Sequence edits in a minibinder against an Actinomycetota AsnC/Lrp protein

The target was the transcription regulator AsnC/Lrp ligand binding domain-containing protein from Actinomycetota.

Target sequence: MLTAFVLISADVHSIPETAQAVADIDGVTEVYSCAGDVDVIAKIRVRDHDAIAEVVTNRINRLQGVTHTTTHIAFRSYASKETEAGFSVGE

Starting minibinder sequence: SPEELEEVIILVNITGMTPKEIAKTMVTAFKENPGNEDLREFLETFKEKYAGEGTEAAFAEFEAIANQ

Predicted structure:
Amino acid sequence: MLTAFVLISADVHSIPETAQAVADIDGVTEVYSCAGDVDVIAKIRVRDHDAIAEVVTNRINRLQGVTHTTTHIAFRSYASKETEAGFSVGE
Amino acid sequence: SPEELEEVIILVNITGMTPKEIAKTMVTAFKENPGNEDLREFLETFKEKYAGEGTEAAFAEFEAIANQ
């Protein structure tokens, strides 16, 4: 299984619709609306590179409102001992 | 304590790349991270599928590293 992140720029008036449409695509596991230069980030979990290319080229890039995408494949994850939101202080 | 190991994620930008460019970029990432099993598996699968699309030099380098 491969993990990829697609960074999506969208027309400002279409961001909620674009985010929802991206979330409905098979292989997209998480979608985040963002503040800043990137409007939406999609996390993709698929079998191989061909499946990433299918999702990006034939699904995400074809959505109305999507103006630009960049695609990054993620490799190797070492778990750190950091806790997520809600850090406990007092260690 | 030496457990300052952080989550290390290698992000490889493949936007708009041809198979030749992807192979070269991924072999470079593997050369810098030869113990990464996901990179190795990606390259093995990619080599099988995209042989003969200008990827020969990249896969020769991959094989040399992988056989060490």

All structures and effects on binding described here were computed predictions, not measurements.

Round 1 made E6->W in the binder's strand, where the glutamate grazed target Y78. Predicted affinity turned out far lower. The variant could not be placed reliably, perhaps because this position suited a flexible, charged side chain better than a bulky ring.

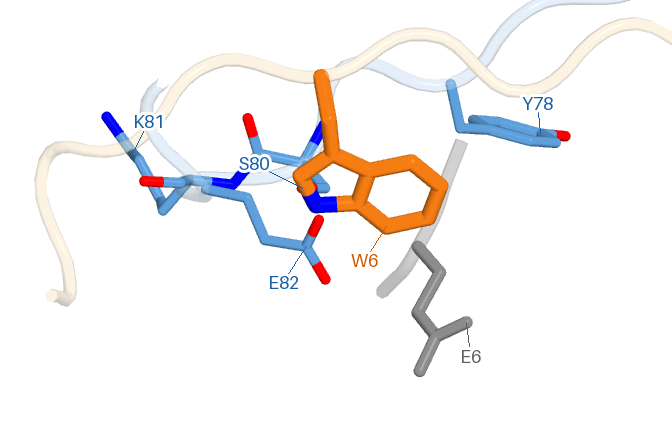
E6->W with target Y78, S80, K81 and E82; close-ups show old side chains in gray, new ones in orange and target residues in blue. Here and below, any dashes link polar atoms that lie close in one sampled model; the text follows the consensus of the predictions, so the two can differ.

Round 2 made E7->W at the next strand position, which rested against target Y78. Modelled engagement was greatly reduced relative to the parent sequence. No dependable contacts emerged to explain the loss.

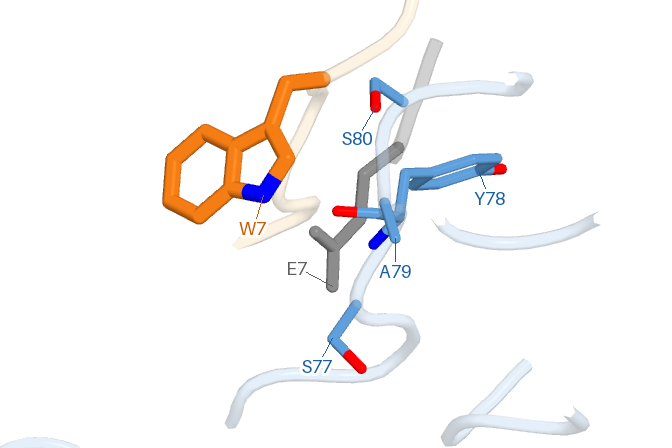
E7->W with target S77, Y78, A79 and S80.

Round 3 tested F46->L in the binder's second helix, where the ring lay against target H49. The prediction was that this weakened binding severely. Placement became uncertain, and the smaller leucine may have covered the histidine poorly.

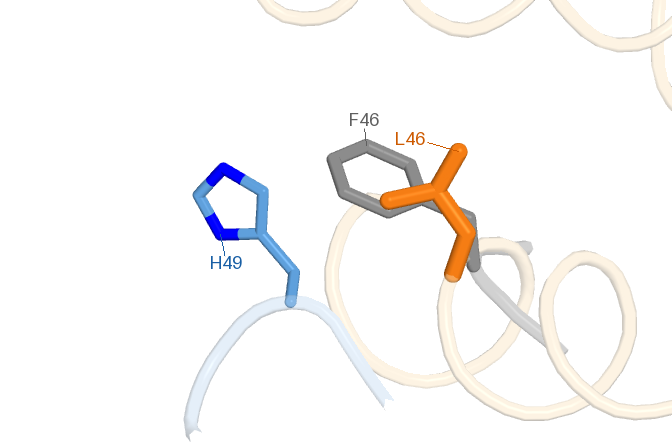
F46->L with target H49.

Round 4 combined L5->A + N13->Y + N36->I. In the binder's strand, L5 brushed target A79 and S80 and N13 contacted target H72, while loop residue N36 grazed target F75 and R76. The mutant's predicted binding was greatly diminished. Without a credible complex, no single edit could be blamed.

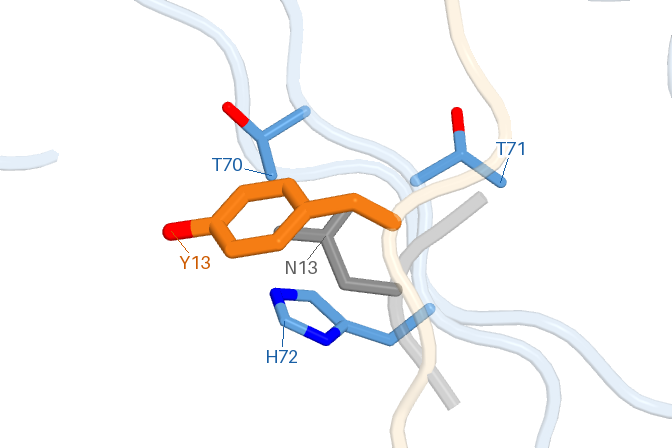
N13->Y with target T70, T71 and H72.

Round 5 made N33->T + D38->T + F46->Y. Loop residue N33 had no stable contact; in the second helix, D38 skimmed target F75 and R76, and F46 met target H49. The variant's engagement was predicted to fade sharply. Its placement was unresolved, as was the cause.

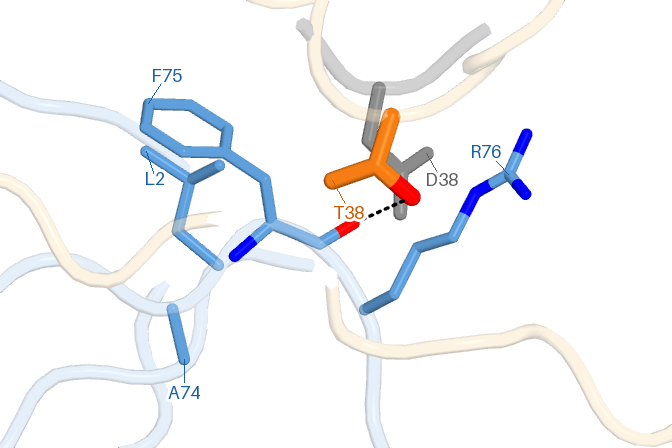
D38->T with target L2, A74, F75 and R76.

Round 6 paired I22->Y + F42->Y. First-helix I22 touched target H49, and second-helix F42 nestled among target L2, H49, I73 and F75. Computed affinity came out far lower. No reliable arrangement was found, possibly because extra bulk and hydroxyl groups fitted this largely nonpolar patch badly.

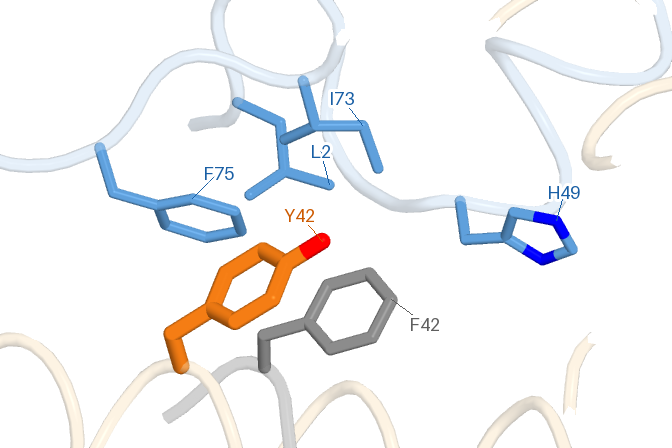
F42->Y with target L2, H49, I73 and F75.

Round 7 made I9->H in the strand, where isoleucine lay against target A74. Predicted engagement was reduced relative to the parent sequence. The new contacts were uncertain, but losing a nonpolar, beta-branched residue may have made the strand less favorable.

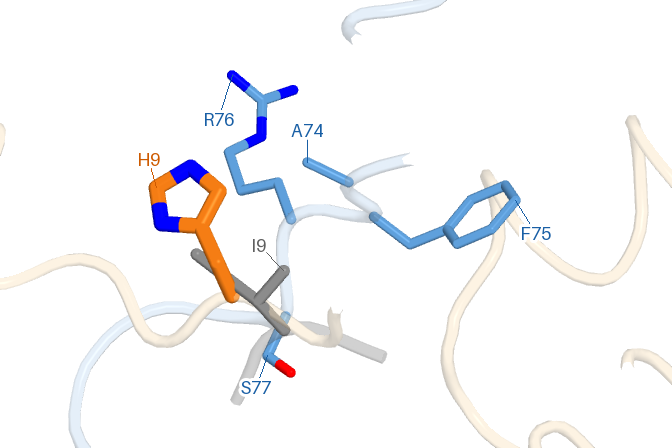
I9->H with target A74, F75, R76 and S77.

Round 8 tested I10->V + M26->R. Strand residue I10 shared a backbone hydrogen bond with target F75, and first-helix M26 covered target I73 and F75. The pair was expected to weaken binding greatly. No trustworthy complex resulted; placing a charge against hydrophobic residues was a plausible cause, though not tested alone.

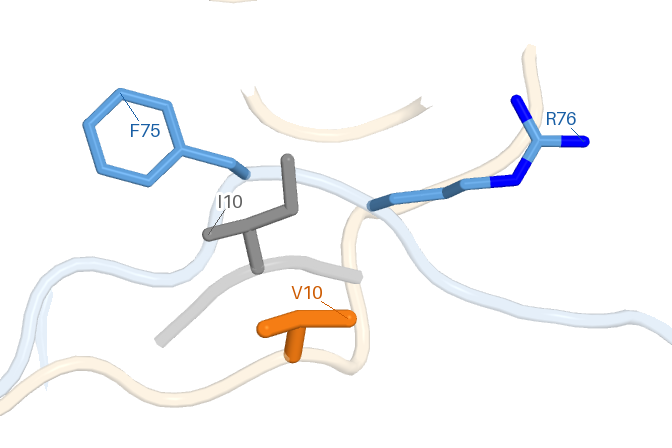
I10->V with target F75 and R76.

Round 9 made N36->S, at the loop position that lightly touched target F75 and R76. The mutant's predicted binding was greatly enhanced, and it became the parent sequence. The serine hydrogen-bonded to the backbone of target R76 and settled against target S77. Binder E6 gained a backbone hydrogen bond with target A79 and contact with target K81, while binder I9 shifted from target A74 to R76. A shorter polar side chain probably let the loop sit closer, helping the strand pairing extend.

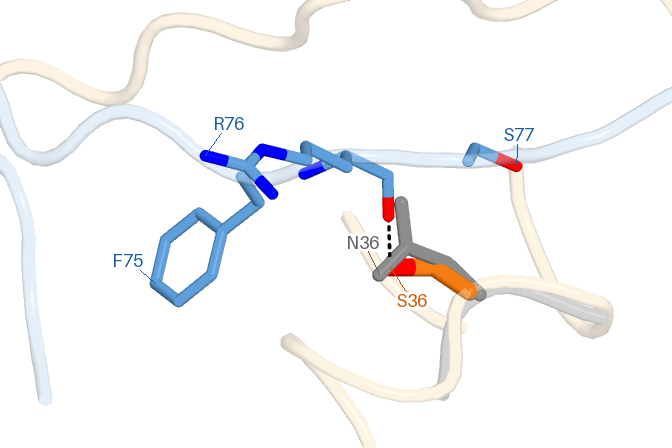
N36->S with target F75, R76 and S77.

Round 10 made D38->W in the second helix, where aspartate now contacted target F75 and hydrogen-bonded to the backbone of target R76. The variant's modelled engagement faded sharply. It had no dependable placement, suggesting that a large ring could not substitute for a small hydrogen-bond acceptor.

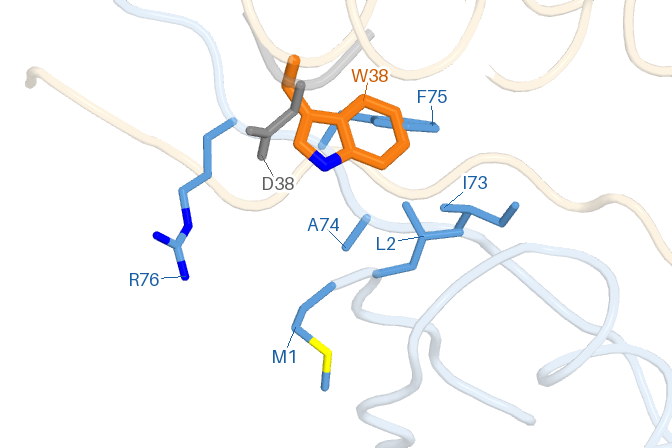
D38->W with target L2, I73, A74, F75 and R76.

Round 11 paired I10->V + K49->A. Binder I10 was backbone-bonded to target F75, and second-helix K49 formed a salt bridge with target D50. Predicted affinity proved far lower. The complex was unresolved; removing the charge pair may have contributed.

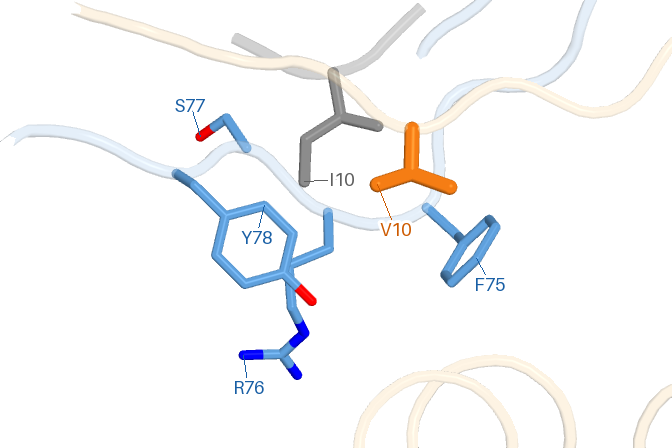
I10->V with target F75, R76, S77 and Y78.

Round 12 made I9->V + I10->T in the strand, where I9 leaned on target R76 and I10 paired with target F75. Computed engagement was reduced against the parent sequence. Binder T10 kept the backbone bond and binder L5 gained contact with target Y78, but V9 only grazed target A74, F75 and R76. Both replacements were beta-branched, so lost nonpolar bulk seemed a likelier cause than lost strand character.

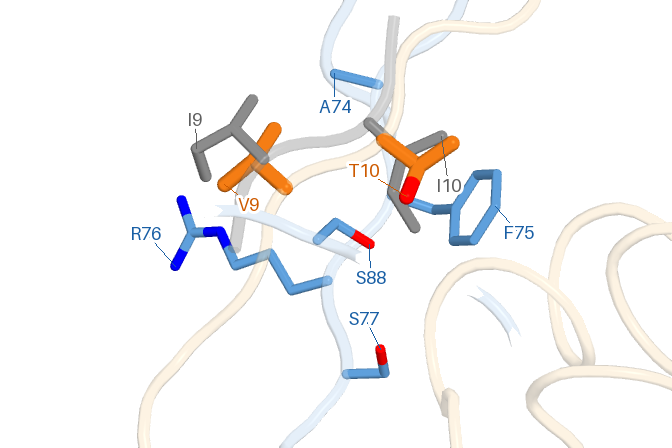
I9->V + I10->T with target A74, F75, R76 and S77.

Round 13 tested F42->M + Y50->N in the second helix. Binder F42 sat among target L2, H49, I73 and F75, and binder Y50 hydrogen-bonded to target D50. The prediction was much weaker binding. Placement was unreliable; methionine may have filled the patch poorly, or asparagine may have fallen short of the aspartate.

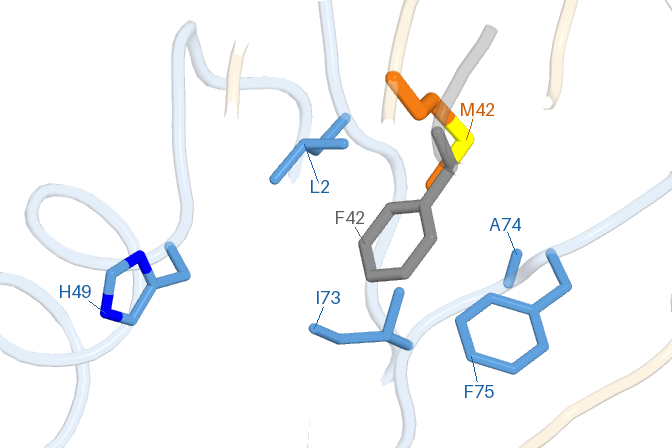
F42->M with target L2, H49, I73, A74 and F75.

Round 14 combined E6->W + T15->Y. Binder E6 paired with target A79 and touched target K81, while loop residue T15 contacted target T70 and hydrogen-bonded to the backbone of target T71. The mutant's modelled binding was greatly diminished. No credible complex formed, as with E6->W alone earlier, leaving the part played by T15->Y unknown.

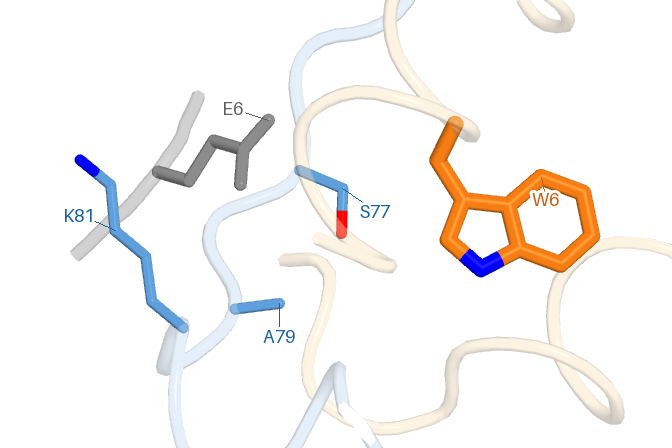
E6->W with target S77, A79 and K81.

Round 15 made L5->V + I10->K + K49->S. The old residues, respectively, touched target S80, paired with target F75 and formed the salt bridge to target D50. The variant's engagement was expected to fade steeply. Its contacts could not be established, although a new charge in the strand or the lost salt bridge might have been responsible.

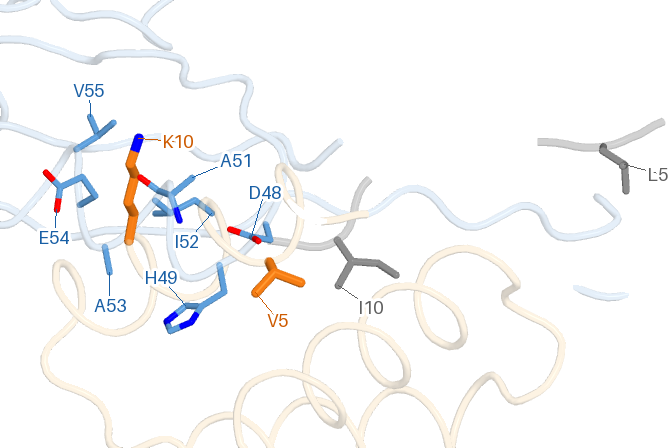
L5->V + I10->K with target residues D48 through V55.

Round 16 paired L5->E + Y50->H. Strand residue L5 rested on target S80, and second-helix Y50 hydrogen-bonded to target D50. Predicted affinity turned out higher, and both edits entered the parent sequence. Binder H50 kept the hydrogen bond, E5 only brushed target Y78 and A79, and binder E6 lost contact with target K81. These contacts did not explain the gain.

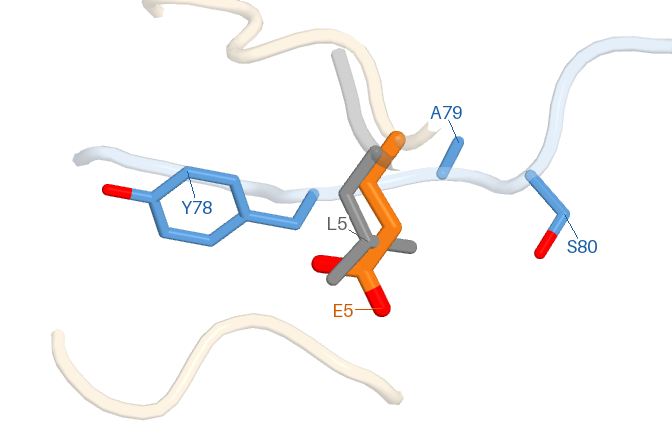
L5->E with target Y78, A79 and S80.

Round 17 made E4->G + N33->H + G35->K in the binder's loops. E4 grazed target K81, N33 grazed target S77, and G35 had no stable contact. Modelled engagement improved relative to the parent sequence, and all three edits were carried forward. Binder G4 formed a backbone hydrogen bond with target K81, H33 lay against and hydrogen-bonded to target S77, and K35 skimmed target Y78. Binder E5, E6 and V8 gained contacts with target Y78, K81 and S77, respectively. Glycine's flexibility may have extended the backbone pairing while histidine secured the other loop, but the contributions were not separated.

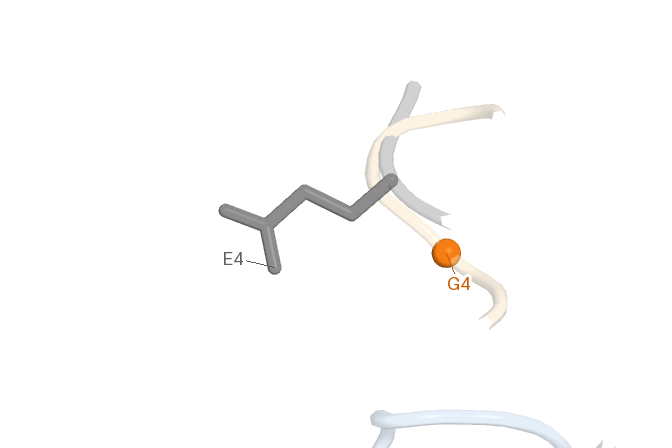
E4->G, with no target residue near enough to be drawn.

Round 18 tested I10->V + K20->A + A64->R. Binder I10 both paired with and packed against target F75; K20 and A64, in the binder's first and third helices, made no lasting contact. The edits were predicted to leave binding about unchanged and were not kept. Binder V10 retained the backbone bond without the packing, binder E5 gained contact with target A79, and both helix positions stayed off the interface. This tolerance of valine suggested that M26->R and K49->A drove the losses in rounds 8 and 11, although the parent sequences differed.

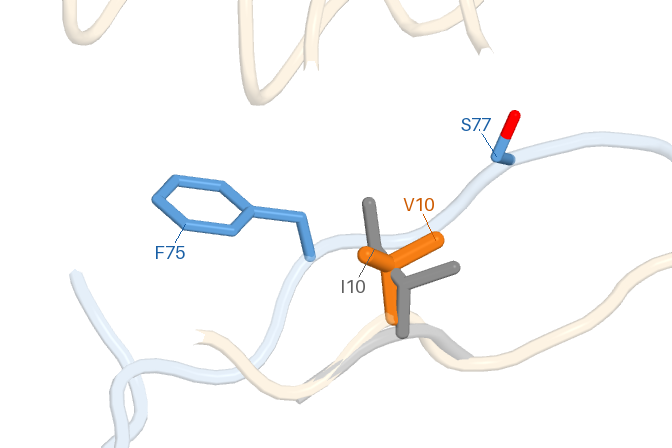
I10->V with target F75 and S77.

The best design came from round 17 and carried E4->G + L5->E + N33->H + G35->K + N36->S + Y50->H. It was predicted to bind far better than the starting design, with a confidently modelled interface.

Final minibinder sequence: SPEGEEEVIILVNITGMTPKEIAKTMVTAFKEHPKSEDLREFLETFKEKHAGEGTEAAFAEFEAIANQ

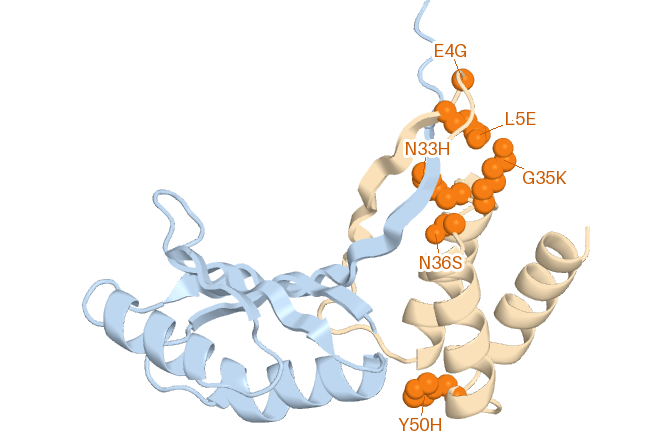
The final complex, with the target in pale blue, the binder in pale orange and side chains that differ from the start as orange spheres.

Overall, the predictions favored a binder that paired its backbone with the target stretch from T71 to K81, using G4, E6, V8, I10, V12 and I14. They favored nonpolar cover for target I73 and F75, supplied by binder V12, I14, M26, L39 and F42, with isoleucine at binder position 9 and phenylalanine at 46, the latter against target H49. Around target R76 and S77, the preferred binder side chains were polar: above all the small S36, accompanied by H33 and by D38, which finally formed a salt bridge with target R76. Target D48 and D50 were met by a positive charge at binder K49 and a hydrogen-bonding side chain at binder H50, respectively.

The predictions disfavored tryptophan at binder positions 6, 7 and 38, histidine at 9 and leucine at 46. Less certainly, because the edits came in combination, they also argued against introducing charge at binder positions 10 or 26, replacing F42, or removing the charge of K49.